Substitutions in a nanobody directed at a Pseudomonas type III effector

The starting design was a 123-residue nanobody (VHH), modelled against a mainly helical, largely acidic surface of a type III effector from Pseudomonas. Every structure described here was computed, and every effect on binding came from a calculated interface score rather than an experiment.

Target sequence: MIGIPPHSPLNNPLNAAPPEELRQRPEAGVPDRESIRMGVREEDAYRTLDVFFDVAEANGIKDLNPSHGKPYLDNNLNPPGNVVPLSVHFRPDRPDDTYSPGHLKAVNNFGTQLDARLKQLNIRNVGPEE

Starting nanobody: EVQLVESGGGVVQPGGSLRLSCAASGFTLSKYVMYWYRQAAGIERELIAAISRHGFIYYVDSVKGRFTISRDNSENTMYLQMNSLRAEDTGLYYCARLKNEDGPAGDQENLIWGQGTLVTVSS

In silico complex, binder last:
Amino acid sequence: MIGIPPHSPLNNPLNAAPPEELRQRPEAGVPDRESIRMGVREEDAYRTLDVFFDVAEANGIKDLNPSHGKPYLDNNLNPPGNVVPLSVHFRPDRPDDTYSPGHLKAVNNFGTQLDARLKQLNIRNVGPEE
Amino acid sequence: EVQLVESGGGVVQPGGSLRLSCAASGFTLSKYVMYWYRQAAGIERELIAAISRHGFIYYVDSVKGRFTISRDNSENTMYLQMNSLRAEDTGLYYCARLKNEDGPAGDQENLIWGQGTLVTVSS
């Protein structure tokens, strides 16, 4: 018999900016963002994936497994163009499904450093995908 | 001096194959995201394929399954194997690299281009 993990409102991908009073504070031992989802212009997709891996390497994350979805045309962009959905999901590193302090720090640093690096490279999150 | 030199274009019948080369000098090709673009007469250059520094490979839908991008880091050369060629593949094929890592790849003014190699698919 397999236990079903409880739903976590902190990882709801449909909420880009949940209201403050609905947002649970991060618990000790849980990263600020276990999942990162974004959309980037097609021409920037593989530059962005390179940044994912550069930031992972800088933080000792060895098993990053990002996904890229099917491109979709976004006519609301100027100019219009294809958008590639990108995502990465982190998992606990201990057998009891908890994060070690080092891995927790690495995952939190990943999110912060990714945001800073993408801004430096002028790579915009133009998602969500439709 | 950074230079990109495309070669391997030519005239081929529909269903035929060509292999394009992009020889890079003045930089190490594997340290950059590298792109293939093509330009049909009267339209802007369009992205068709890319290979990232970490080896991720992208194709637009119109060439997926028919074209294969690769690189040989010992020769500092990128390739585009084009199979099952169609009349709409006719155009000038360019390889490209960003001028500056900080510039957006979607702004084609931020790309360094080769001279192009002409591919003609004639029925």

Numbering is sequential along each chain and follows no antibody scheme. In the starting model, CDR2 lay along the target helix bearing Tyr46, Asp50, Phe53 and Asp54. CDR1 and framework Leu47 met the stretch from target Glu42 to Arg47, while CDR3 reached target Glu43, Asp44, Arg47 and Arg117. Each trial was made on the running best and compared with it.

Trial 1. The substitution p.Glu101Met in CDR3 was predicted to weaken binding. Glu101 had formed a salt bridge with target Arg117 and a backbone hydrogen bond to target Arg47. Methionine cannot supply that charge pairing, a plausible cause of the loss, although the variant could not be placed reliably on the target.

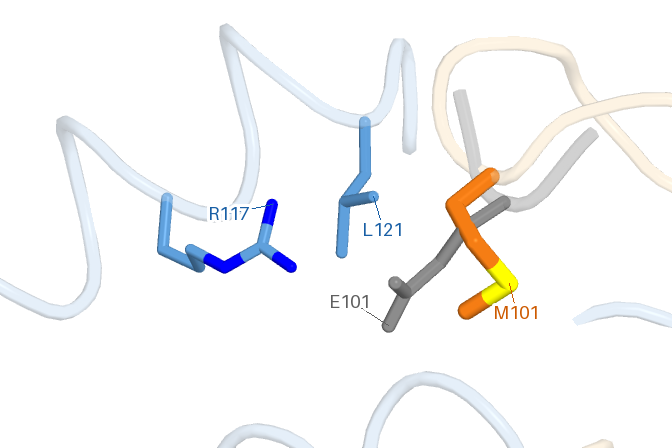
Close-up of p.Glu101Met near target Arg117 and Leu121, with the old side chain in gray, the new one in orange and target residues in blue. In every panel, a dashed line is a polar contact in that particular model; only those that persist from model to model count as bonds in the text.

Trial 2. The predicted effect of p.Arg53Asn in CDR2 was strongly negative. Arg53 had made salt bridges with target Asp50 and Asp54, also lying against Asp50 and forming a backbone hydrogen bond to it. The variant's position was uncertain, but a short, neutral side chain presumably suited this acidic patch poorly.

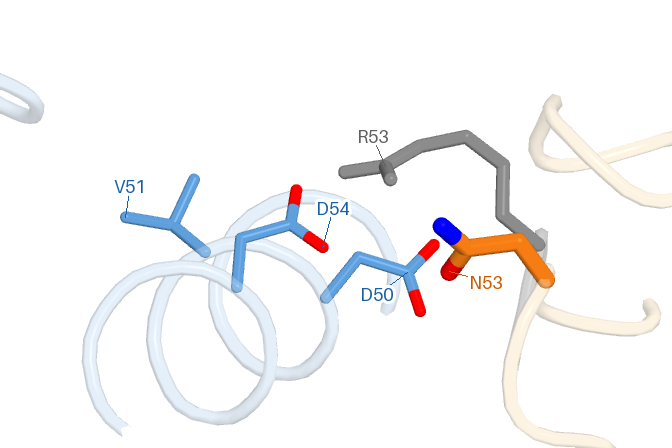
The p.Arg53Asn substitution beside target Asp50, Val51 and Asp54.

Trial 3. The variant p.Ser52Trp was far inferior by the score. Ser52 of CDR2 had rested against target Tyr46 and hydrogen-bonded to target Asp50. No dependable model of the complex emerged; the bulky indole probably could not fit where the small hydroxyl had sat.

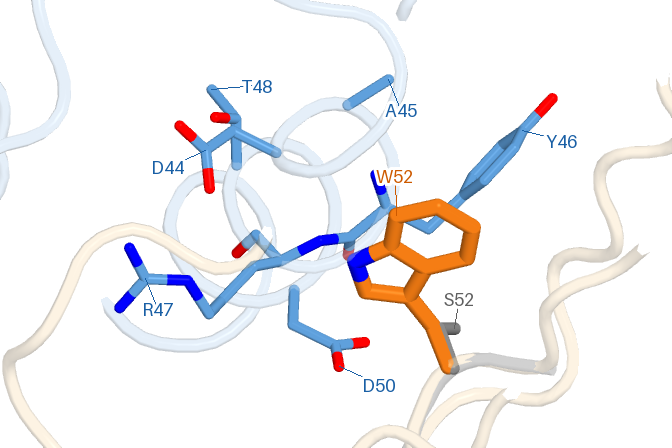
The p.Ser52Trp variant laid onto the earlier design's pose, with target residues including Tyr46, Arg47 and Asp50.

Trial 4. Together, p.His54Arg and p.Asp102Asn were predicted to strengthen binding, and both were carried forward. His54 in CDR2 had hydrogen-bonded to target Asp54. Arg54 retained the contacts with target Asp50 and Phe53, lay against Asp54, and formed salt bridges with Asp54 and Glu57. Binder residue 102 only grazed target Gln120, Leu121 and Asn122 in either form. A long cation reaching the helix's carboxylates was the likelier explanation, but neither substitution was tested alone.

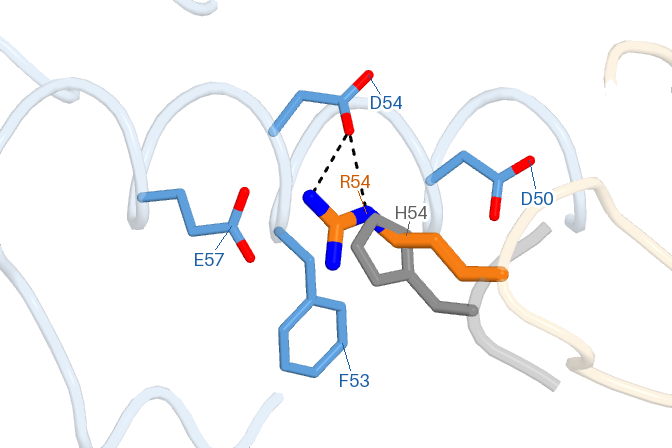
The p.His54Arg substitution with target Asp50, Phe53, Asp54 and Glu57.

Trial 5. Combining p.Ser52Trp with p.Leu98Asp had a large negative predicted effect. The pair removed the serine that bonded to target Asp50 and the CDR3 leucine that leaned on target Arg47, and left the binding mode unresolved. Tryptophan had already been damaging alone, so the effect of the aspartate could not be judged.

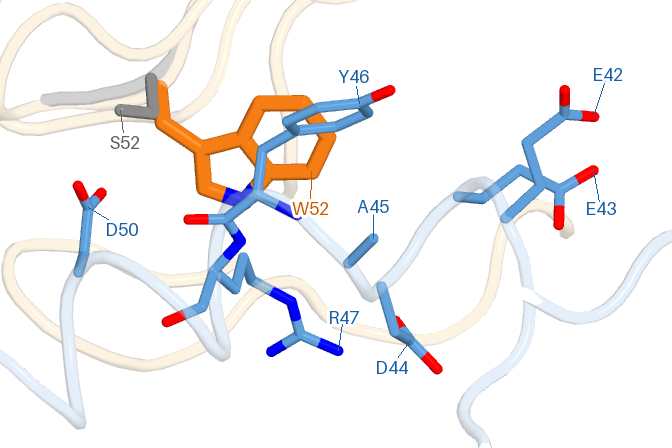
The p.Ser52Trp substitution, with the variant laid onto the earlier design's pose, near target Glu43, Tyr46, Arg47 and Asp50.

Trial 6. With p.Arg53Lys the score was essentially unchanged, and arginine was retained. Lysine preserved the packing and backbone hydrogen bond with target Asp50 but lacked the salt bridges to Asp50 and Asp54. Set beside the asparagine result, this suggested that a long, positively charged side chain mattered more than those particular bridges.

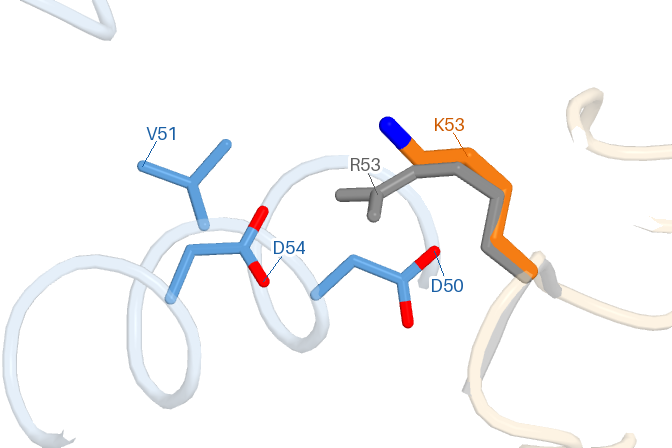
The p.Arg53Lys substitution beside target Asp50, Val51 and Asp54.

Trial 7. The CDR3 pair p.Gly103Ser and p.Pro104Phe had a neutral predicted effect and was not kept. Ser103 maintained glycine's backbone hydrogen bond to target Arg47. Whereas Pro104 had only brushed the target, Phe104 lay against target Arg41 and Pro79, and binder Asn102 gained contact with target Leu121. The contacts did not explain why this extra packing brought no benefit.

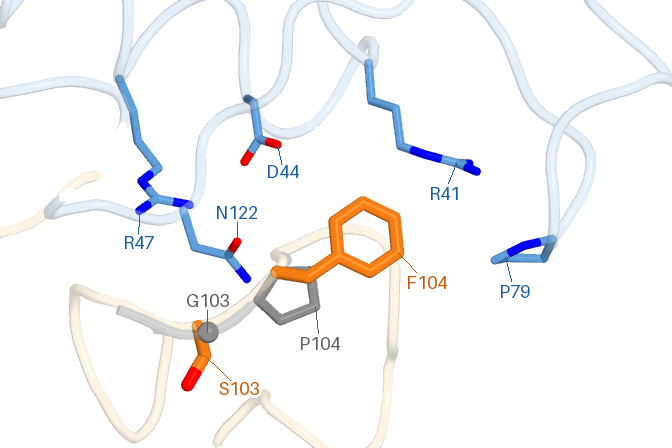
The p.Gly103Ser and p.Pro104Phe substitutions with target Arg41, Asp44, Arg47, Pro79 and Asn122.

Trial 8. The CDR2 variant p.Tyr58His was superior by the score and became the running best. Tyr58 had hydrogen-bonded to target Glu42 and contacted target Glu42, Tyr46 and Pro71. Histidine kept all but the Pro71 contact. Its smaller polar ring may have fitted more comfortably beside the glutamate, although no new interaction accounted for the gain.

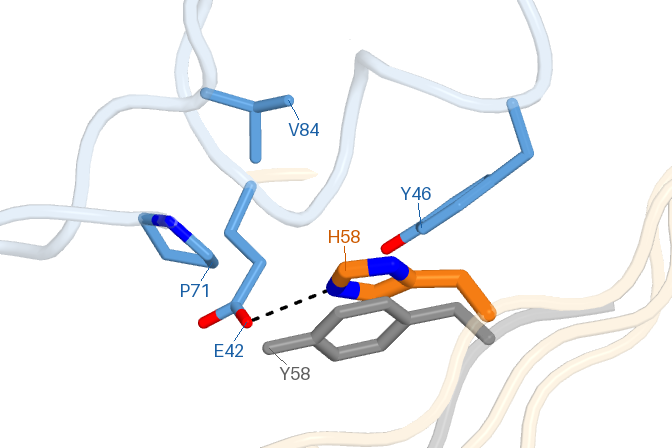
The p.Tyr58His substitution among target Glu42, Tyr46, Pro71 and Val84.

Trial 9. Binding was predicted to weaken with p.Phe56Ile. Both side chains at this CDR2 position touched target Leu49 and Phe53, a hydrophobic patch on the helix. Because the partners were unchanged, the difference may have lain in shape, with a flat aromatic ring covering the patch better than a smaller, branched chain.

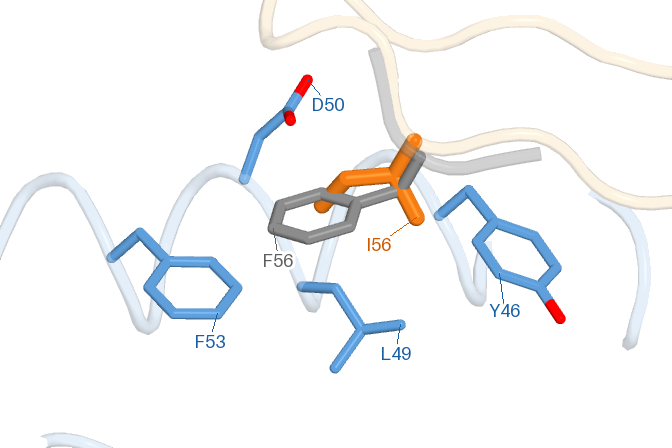
The p.Phe56Ile substitution facing target Tyr46, Leu49, Asp50 and Phe53.

Trial 10. A variant carrying p.Ser52Ile and p.Ala105Arg was far inferior by the score. Ser52 had engaged target Tyr46 and Asp50, while Ala105 in CDR3 had sat against target Glu43 with a backbone hydrogen bond to Asp44. The variant had no trustworthy placement. Crowding and loss of the hydroxyl at position 52 would agree with the tryptophan results, but the arginine could also have contributed.

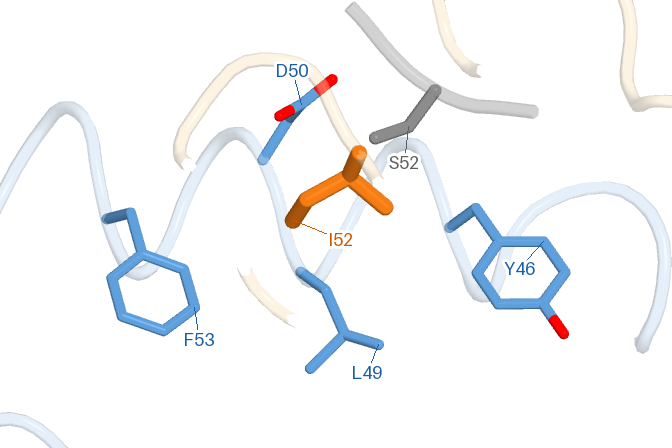
The p.Ser52Ile substitution with target Tyr46, Leu49, Asp50 and Phe53.

Trial 11. The predicted effect of p.Gly106Tyr in CDR3 was positive, and it joined the running best. Glycine had made only marginal contact with target Glu43 and Asp44. Tyrosine spread against target Arg41, Glu43 and Pro79. Its ring probably helped by covering the proline and the aliphatic portions of the charged side chains.

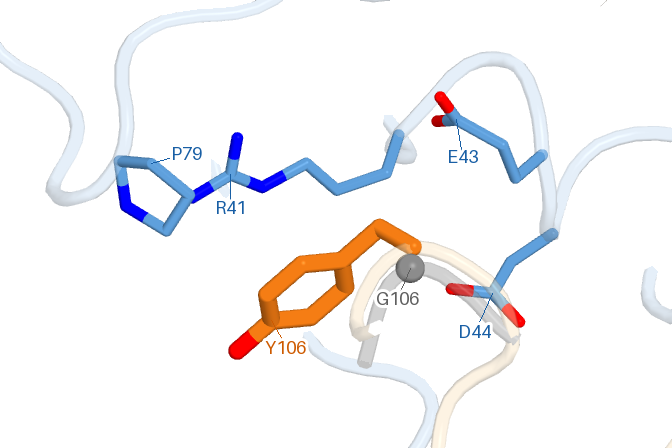
The p.Gly106Tyr substitution near target Arg41, Glu43, Asp44 and Pro79.

Trial 12. Introducing p.Pro104Gln left predicted binding about the same, so proline stayed. Proline had skimmed target Asp44, Arg47 and Asn122; glutamine rested on target Asn122 and Arg124, and binder Asn102 again met target Leu121. These peripheral contacts may have been worth little, or may have been offset by the loss of proline's rigidity.

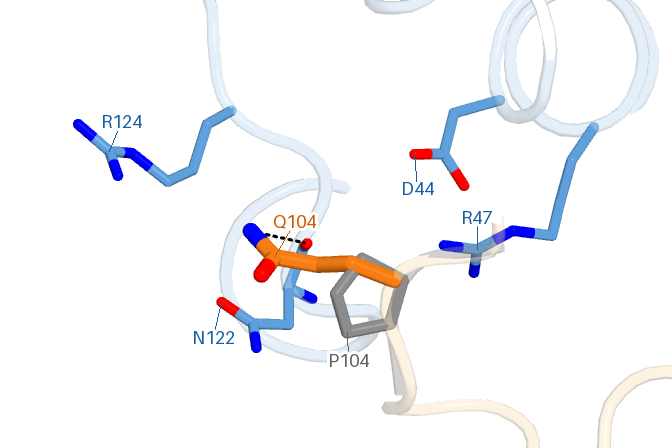
The p.Pro104Gln substitution with target Asp44, Arg47, Asn122 and Arg124.

Trial 13. The variant p.Tyr106Phe was comparable by the score and was not adopted. Phenylalanine reproduced tyrosine's packing against target Arg41, Glu43 and Pro79. This implied that the ring provided the benefit at this position and that the hydroxyl was dispensable.

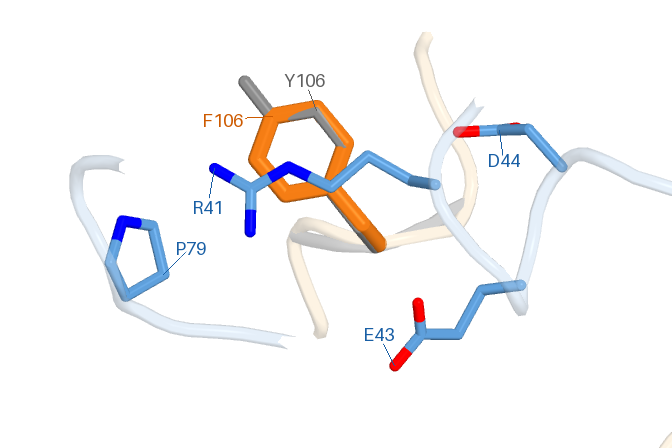
The p.Tyr106Phe substitution near target Arg41, Glu43, Asp44 and Pro79.

Trial 14. The substitution p.Arg54Asn was predicted to weaken binding greatly. Arginine had contacted target Asp50 and Phe53 and bridged to Asp54 and Glu57, whereas asparagine held no consistent contact. The nanobody also shifted, and its Glu101 lost both the salt bridge to target Arg117 and packing against target Leu121. Residue 54 thus appeared to help set the orientation of the whole binder, a role for which asparagine probably lacked the reach and charge.

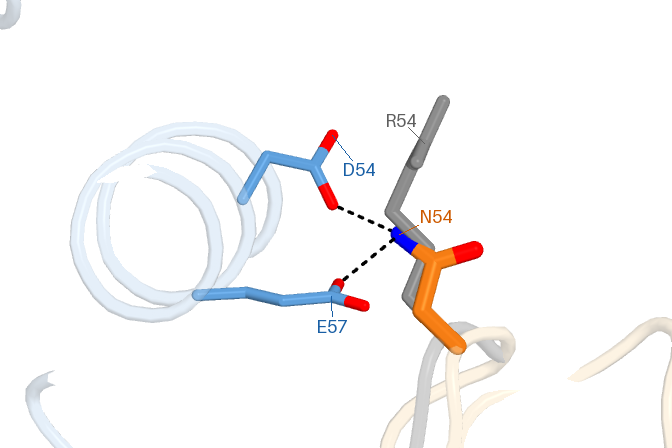
The p.Arg54Asn substitution, with the old binder laid onto the new pose, beside target Asp54 and Glu57.

Trial 15. Pairing p.Ile57Leu with p.Pro104Gln had no appreciable predicted effect, and neither was kept. Binder residue 57 in CDR2 scarcely reached target Tyr46 as either isomer, while Gln104 made firmer contact with target Asn122 than proline had. Added packing from position 104 again brought no evident advantage.

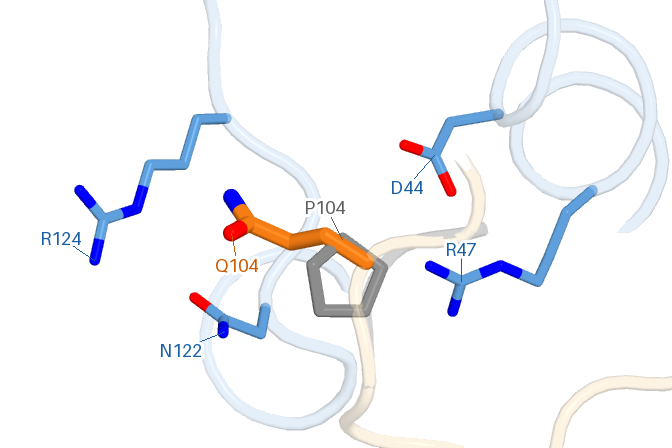
The p.Pro104Gln substitution beside target Asp44, Arg47, Asn122 and Arg124.

Trial 16. Alone, p.Ile57Leu was level with the running best by the score, and isoleucine remained. Both residues made only glancing contact with target Tyr46, which probably explained why this conservative exchange was tolerated.

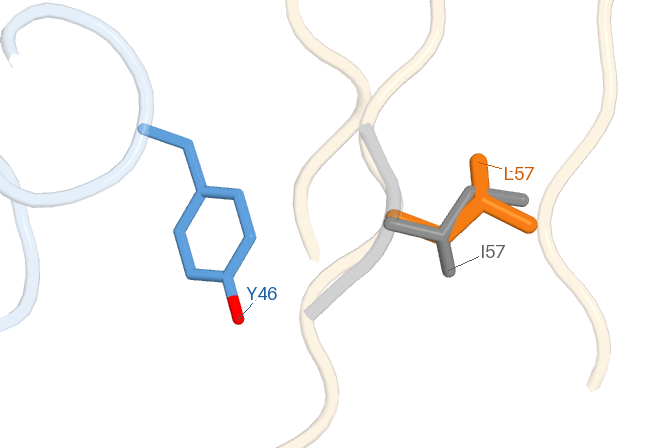
The p.Ile57Leu substitution next to target Tyr46.

The best design overall was that of trial 11, carrying p.His54Arg, p.Tyr58His, p.Asp102Asn and p.Gly106Tyr. It was far superior to the starting design by the score, and its interface was predicted with confidence. In that model, binder Asn102 also made a backbone hydrogen bond to target Asn122.

Final nanobody: EVQLVESGGGVVQPGGSLRLSCAASGFTLSKYVMYWYRQAAGIERELIAAISRRGFIHYVDSVKGRFTISRDNSENTMYLQMNSLRAEDTGLYYCARLKNENGPAYDQENLIWGQGTLVTVSS

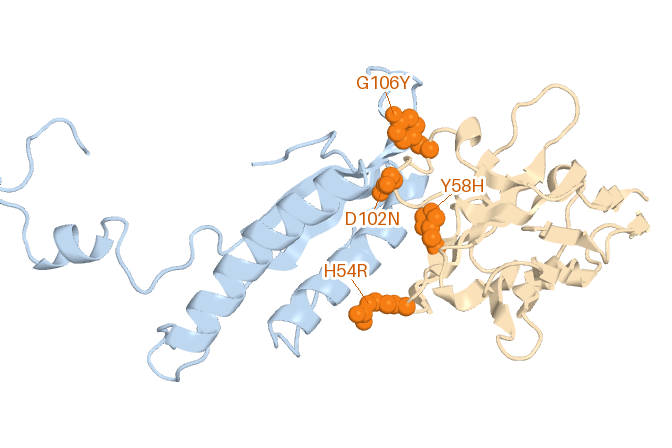
The whole final complex, with the target in pale blue, the binder in pale orange and the side chains that differ from the start as orange spheres.

Against this target, the predictions favored a CDR2 matched closely to the acidic helix. On the binder, that meant a small serine at 52 bonding to target Asp50, arginine or lysine at 53, and arginine at 54 reaching target Asp54 and Glu57. Phenylalanine was preferred at 56, over target Leu49 and Phe53, and histidine at 58, beside target Glu42. In CDR3, the predictions favored glutamate at 101 opposite target Arg117 and an aromatic ring at 106 against target Arg41, Glu43 and Pro79. Binder Val33, Tyr35, Leu47, Leu98, Gly103 and Ala105 supplied further contacts but were never varied individually, while positions 57 and 104 tolerated the substitutions tried without gain. The changes to avoid, by these predictions, were bulk at 52, a short neutral side chain at 53 or 54, a branched aliphatic residue at 56, and loss of the negative charge at 101.